# Shaping a nanobody against YebG

YebG is a small damage-inducible protein from Gammaproteobacteria. The site addressed here was a largely helical surface, rich in acidic residues, with an adjoining loop.

Target sequence, possibly one domain of the protein: MAVTALYFSDRDGQDMALKNPDKMLFTTKAEADARDKMLELSEEIMVFLQRRVDNLPDELAEQCALAIAEERDLFQKALKKPELLNEDAE

Starting nanobody (VHH): QVQLVESGGGLVQAGGSLRLSCAASGSRFRFSTLGWYRQAPGKQRELVAAISFLGTLAYADSVKGRFTISRDNAKNTVYLQMNSLKPGDTAVYYCNLYYARLGIPNDYWGQGTQVTVSS

This is the structural model for those sequences.
Amino acid sequence: MAVTALYFSDRDGQDMALKNPDKMLFTTKAEADARDKMLELSEEIMVFLQRRVDNLPDELAEQCALAIAEERDLFQKALKKPELLNEDAE
Amino acid sequence: QVQLVESGGGLVQAGGSLRLSCAASGSRFRFSTLGWYRQAPGKQRELVAAISFLGTLAYADSVKGRFTISRDNAKNTVYLQMNSLKPGDTAVYYCNLYYARLGIPNDYWGQGTQVTVSS
Repeated sequence: MAVTALYFSDRDGQDMALKNPDKMLFTTKAEADARDKMLELSEEIMVFLQRRVDNLPDELAEQCALAIAEERDLFQKALKKPELLNEDAE
Repeated sequence: QVQLVESGGGLVQAGGSLRLSCAASGSRFRFSTLGWYRQAPGKQRELVAAISFLGTLAYADSVKGRFTISRDNAKNTVYLQMNSLKPGDTAVYYCNLYYARLGIPNDYWGQGTQVTVSS
């Protein structure tokens, strides 16, 4: 008999995670922790953008923050080599 | 800290519509998951709908296609549009505000508003 554990970010919360298992339930703690950190970064990016950009609508701030936070490693590298942001673009 | 006040409940005939509202005060509303839960007599409270701070949606299977959750961050208000109501939707509906900070989950609940659907 085997036991399987599923992990989720506390920032998503259990009820939300159970309703979105493909995106919010993980078989490893490391994956759930990575999502938790990405969500934390998303919140901070949204605050930053709406502080620095006048009249930025909530929906656009959300989309921008998520896109950036999901690619944090790419953005970190791009500080030294900006073309990396669009290297795979068509 | 956080206070939640529901409104918009009442008596409606089957097939009708209601719109619930929940106003929040003293909260991290913008960065919280907002939800509606319901509890019928003799049953456990169940999730009806939720919307995350990033706009991710969740619905109970029994309400998909009939209910729509939305949020207005400028007014610190979450809504539940309930269409095509059925007698089985009769319950007390509770507003919920949820967030986690520093590894600590925080749940806040309103006092509830009664929805009664007559046949």

Residues are numbered sequentially along each chain, not by an antibody scheme. All structures, and all judgments of whether binding rose, fell or held, were computed rather than measured.

In the starting model, the binder's F31 and F53 lay against the target helix bearing E43 and M46, while its Y98 and A100 met the target's D10–G13 loop. Each variant was made from, and compared with, the best design so far, called the parent.

## 1. Y98H+A100D

Y98H+A100D was evaluated first, and the result was predicted to bind far more loosely than the parent. In the parent's CDR3, Y98 hydrogen-bonded to the backbone of target D10 and rested on G13, while A100 sat against target D10 and R11. The variant had no reliable placement. A shorter ring may have missed the backbone, and the new carboxylate may have repelled D10, but the pair could not separate these effects.

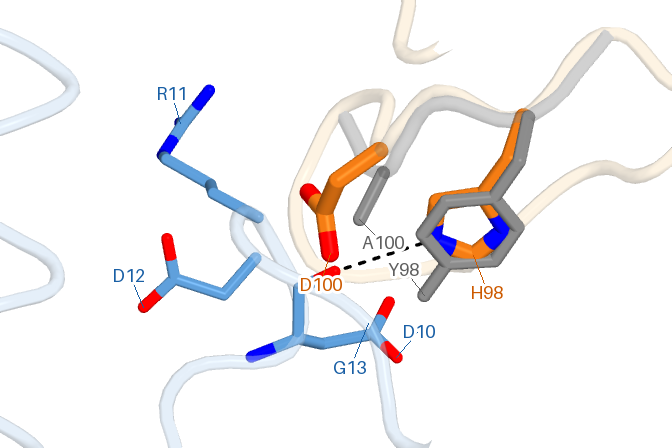
Y98H+A100D beside target D10–G13, with old side chains gray, new ones orange and target residues blue. These views use one predicted model apiece and draw its polar contacts as dashes; the text goes by what most predictions agree on, which may be fewer bonds.

## 2. F31N+A100K

The computed verdict on F31N+A100K was detrimental. Binder F31, in CDR1, had covered target E43, M46 and V47, and the variant's contacts could not be established. Small, polar asparagine is plausibly a poor partner for methionine and valine. Lysine at position 100 might have found target R11 as unwelcoming as D10 was attractive. Either swap could have been responsible.

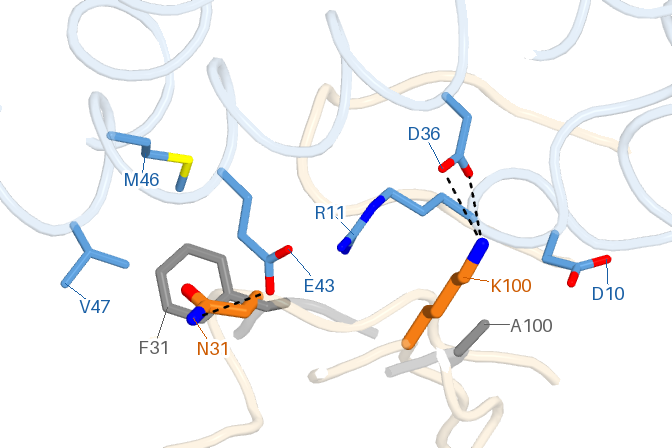
F31N+A100K with target D10, R11, E43, M46 and V47.

## 3. A58K

The A58K variant showed greatly reduced predicted binding. The methyl group of A58, in CDR2, had nestled against target M16 and K19. No dependable complex emerged with lysine, but a long cation would probably crowd this spot and bring like charge toward K19.

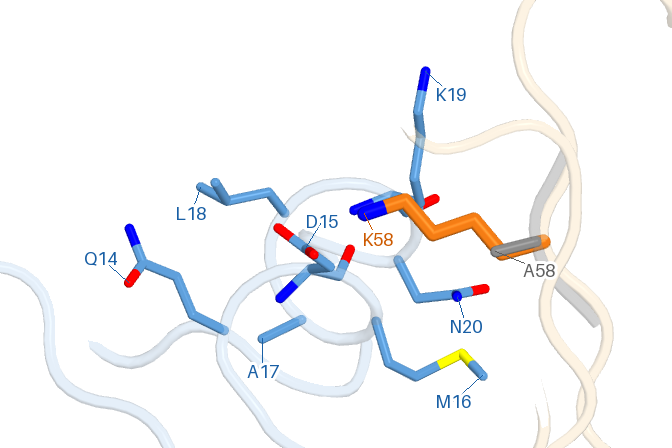
A58K laid onto the parent's pose, near target D15, M16, K19 and N20.

## 4. F53K

When F53K was evaluated, the resulting nanobody was a looser predicted binder than the parent. F53, in CDR2, had pressed against target E43 and M46. Lysine instead touched target V47 and hydrogen-bonded to Q50, with the binder sitting differently. Although E43 offered an opposite charge, the position seemed better served by a broad nonpolar face.

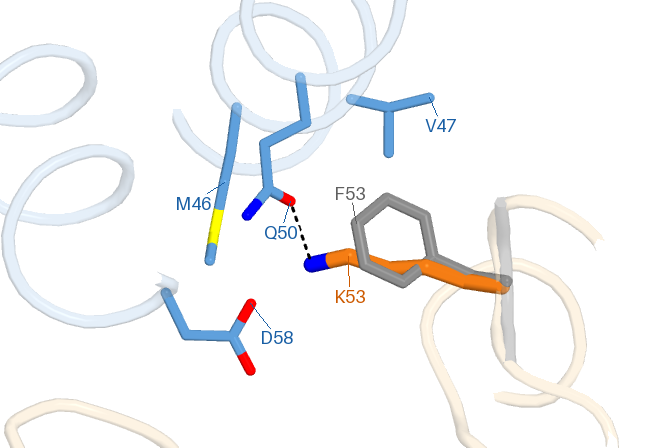
F53K with the parent laid onto the new pose, beside target M46, V47, Q50 and D58.

## 5. F31N+F53N

For F31N+F53N, the computed verdict was strongly detrimental. Both binder rings that had covered target E43 and M46 were gone, and the variant could not be placed with confidence. Their individual shares were unresolved, but the result suggested that burying this helix face helped anchor the nanobody.

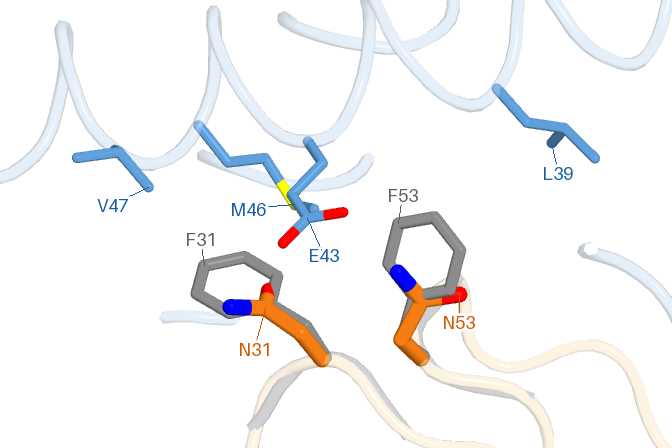
F31N+F53N superimposed on the parent's pose, with target L39, E43, M46 and V47.

## 6. Y98S

The Y98S variant showed much weaker modelled binding. Its arrangement on the target was uncertain. Serine retained a hydroxyl, but probably could neither reach the backbone of target D10 nor cover G13. Glycine leaves its backbone exposed, making it a natural resting place for a flat ring.

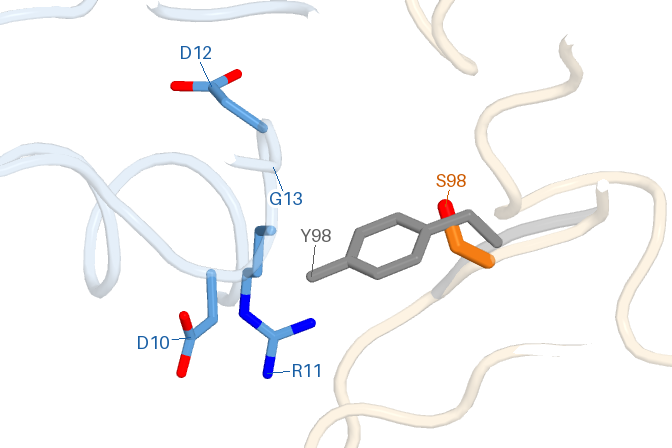
Y98S next to target D10, R11, D12 and G13.

## 7. A100S

A100S was evaluated next, and the product was predicted to bind about as tightly as the parent. Serine preserved alanine's contact with target D10 and R11, and a backbone hydrogen bond to R11 appeared. A small, uncharged replacement seemed tolerable, but the extra bond brought no evident gain, and the swap was not kept.

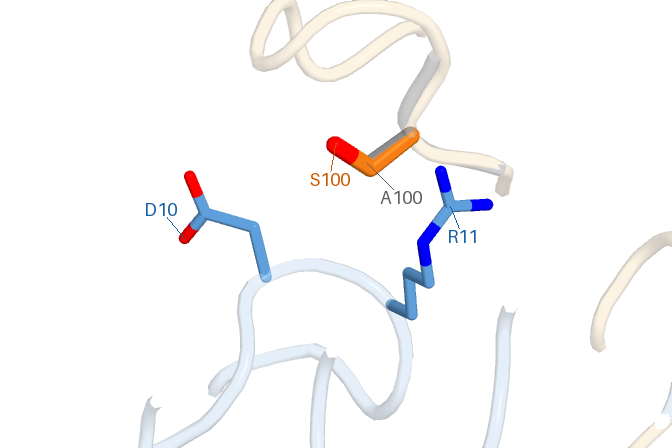
A100S beside target D10 and R11.

## 8. Y98K

The prediction for Y98K came out unfavorable. No trustworthy pose showed what replaced tyrosine's hold on target D10 and G13. The loss was smaller than with serine, perhaps because lysine's length or its attraction to target D10 and D12 partly compensated for the missing ring.

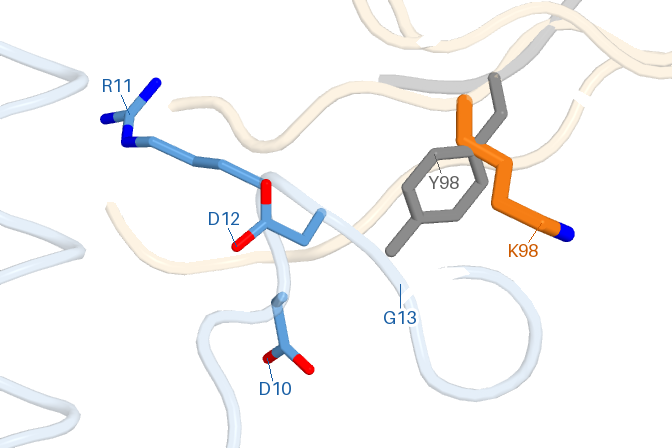
Y98K at the target's D10–G13 loop.

## 9. T56I

The T56I variant showed essentially unchanged predicted binding. Threonine and isoleucine at this CDR2 position both leaned on target M24. Both are β-branched, so shape may have mattered more than polarity. The starting design remained the parent.

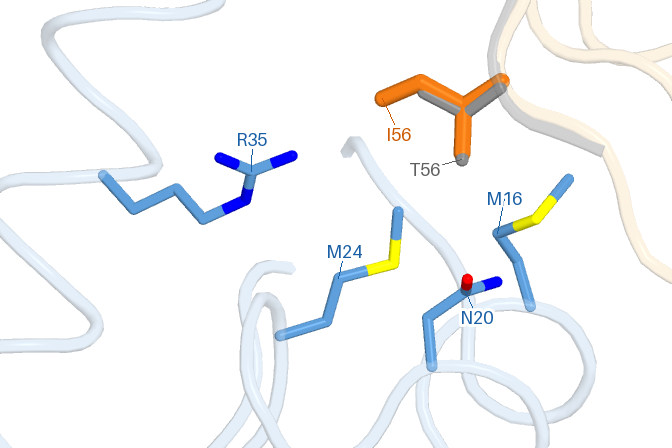
T56I among target M16, N20, M24 and R35.

## 10. F53T+Y98F

Evaluation of F53T+Y98F gave a binder expected to be far looser than the parent. Threonine removed the ring lying on target E43 and M46, and phenylalanine removed the hydroxyl suited to bonding with the backbone of target D10. With two swaps and no credible pose, the value of that hydroxyl alone remained unknown.

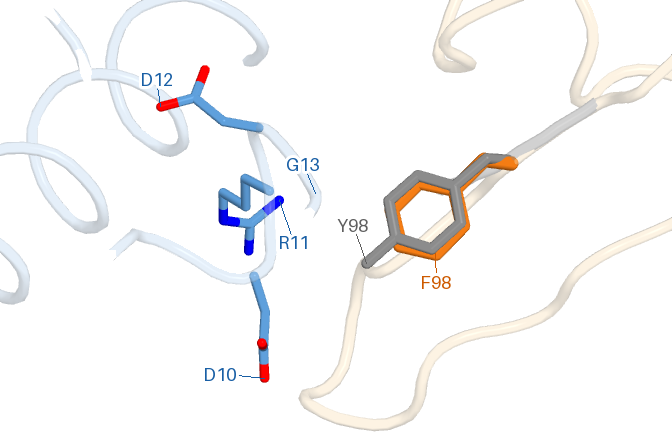
The Y98F swap, with the variant laid onto the parent's pose, near target D10–G13.

## 11. A100D

Assessed alone, A100D was computed to be detrimental. The new contacts were undetermined, but alanine had lain against target D10 and R11. Since serine was tolerated, aspartate's charge near D10 or its greater bulk was the likely cause. The loss was milder than with Y98H+A100D, implying that histidine had added harm there.

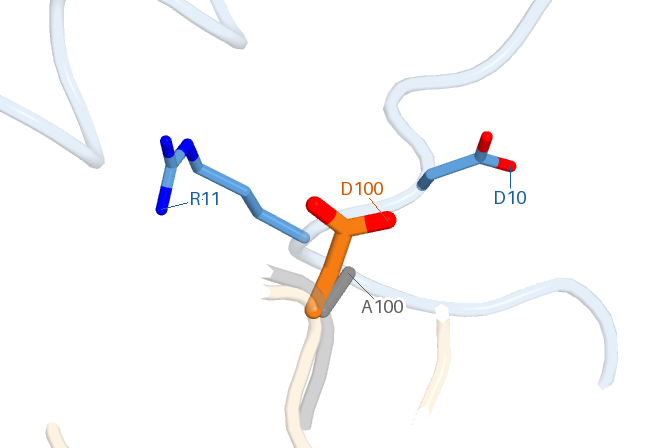
A100D alongside target D10 and R11.

## 12. L57Y

The L57Y variant showed about the same modelled binding as the parent. Leucine and tyrosine at this CDR2 position each made a backbone hydrogen bond with target N20. Such a bond need not depend on the side chain, which probably explained the indifference. Leucine was retained.

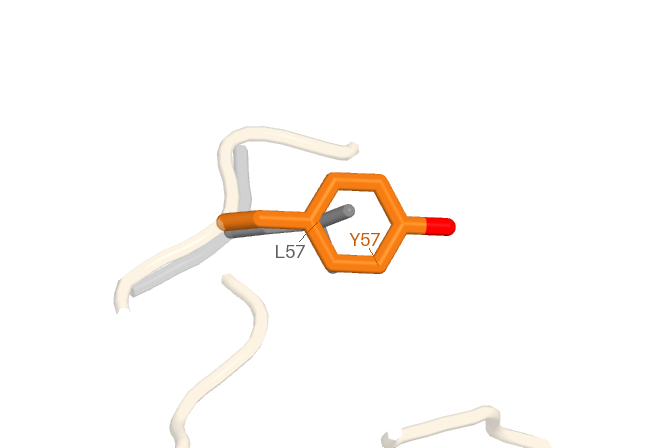
L57Y, with no target residue near enough to be drawn.

## 13. S52D+L102R

S52D+L102R was evaluated, and the resulting nanobody was predicted to bind more tightly than the parent. In CDR2, S52 had grazed target M16, whereas aspartate sat near target D12, a normally unfavorable pairing of like charges. In CDR3, L102 had lacked a steady partner, and arginine only brushed target R11.

These contacts did not explain the gain, and neither swap could be credited alone. Both were carried forward in the new parent.

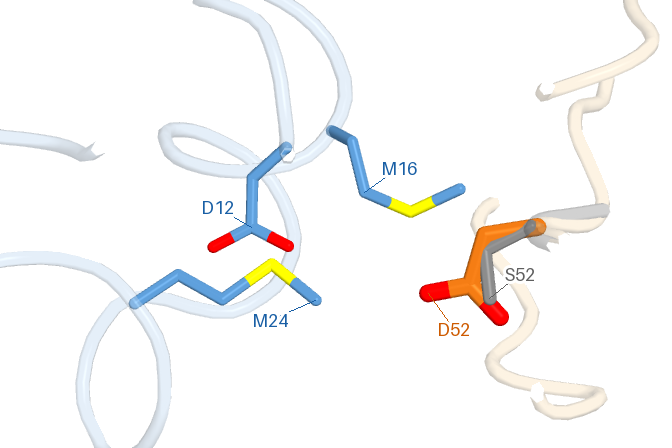
The S52D swap with target D12, M16 and M24.

## 14. G55K

The computed verdict on G55K was inconsequential. G55, in CDR2, had made no lasting contact, while lysine formed salt bridges with target E59 and E62. Meanwhile target E43 gained a hydrogen bond from binder Y99 but lost its salt bridge with binder R28 and its contact with binder F53. The gains and losses may have cancelled, and the swap was left behind.

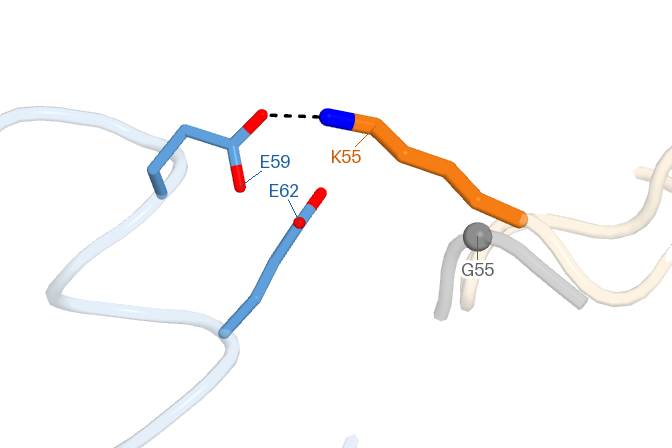
G55K with target E59 and E62.

## 15. T56I+R102G

The T56I+R102G variant showed no clear change in predicted binding. Isoleucine touched target M16 as well as M24, and binder T33, A50 and D52 also settled against M16. Glycine, like arginine before it, only skimmed target R11.

Since T56I alone had been neutral, R102 appeared dispensable here, hinting that S52D had supplied the earlier gain. However, the added packing on M16 could have masked a loss. The parent stayed as it was.

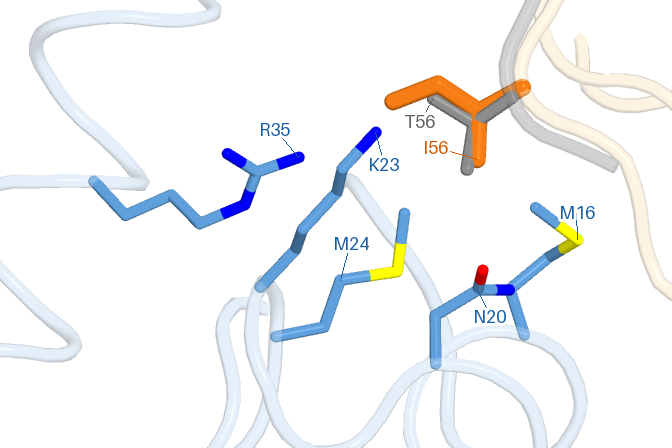
The T56I swap near target M16, N20, K23, M24 and R35.

## 16. P105K

When P105K was evaluated, the result was a far tighter predicted binder than the parent. P105, in CDR3, had no consistent contact, whereas lysine lay against target D10 and formed a salt bridge with it. Target R11 lost a backbone hydrogen bond with binder A100, but gained one with binder F31 and contact with binder F53. Binder L54 also came to rest on target E62.

Pairing D10 with an opposite charge was the plainest explanation, though removing proline may also have let the loop settle differently. The swap was kept.

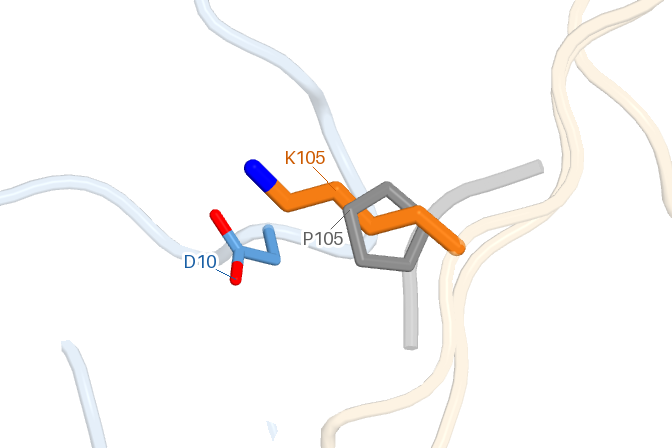
P105K beside target D10.

## What the predictions favor

The best design carried S52D+L102R+P105K. It was predicted to bind far better than the start, with a confidently modelled interface.

Final sequence: QVQLVESGGGLVQAGGSLRLSCAASGSRFRFSTLGWYRQAPGKQRELVAAIDFLGTLAYADSVKGRFTISRDNAKNTVYLQMNSLKPGDTAVYYCNLYYARRGIKNDYWGQGTQVTVSS

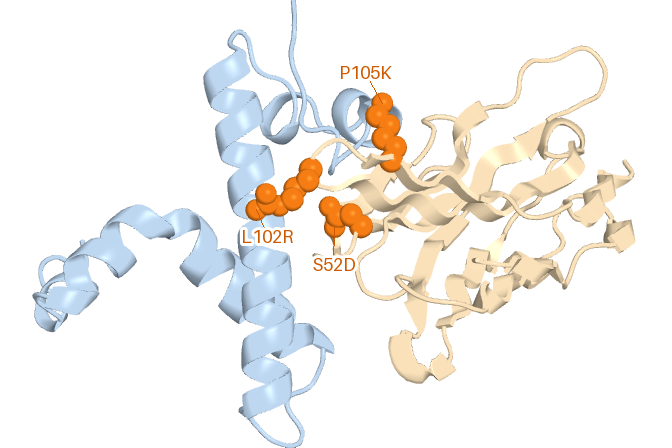
The whole final complex, with the target pale blue, the binder pale orange and side chains that differ from the start as orange spheres.

The predictions favored aromatic anchors on the binder: phenylalanines at 31 and 53 over target E43 and M46, and tyrosine at 98 against the target's D10–G13 loop. Single swaps supported positions 53 and 98, whereas F31 was only changed in pairs. Small, uncharged side chains suited the close approaches, with alanine at binder position 58 and alanine or serine at 100. Binder positions 56 and 57 tolerated the larger residues tried.

Positive charge was favored at binder position 105, within reach of target D10. In the final model, binder R28, R30, R101 and R102 also formed salt bridges with acidic target residues, though none was shown to help individually. D52 and R102 were favored as a pair.

The target's acidity did not make lysine useful everywhere, and new salt bridges from binder position 55 brought no predicted gain. The changes to avoid, by these predictions, were trading an aromatic anchor for a small polar residue or lysine, placing lysine at binder position 58 beside target K19, and placing aspartate at binder position 100 beside target D10.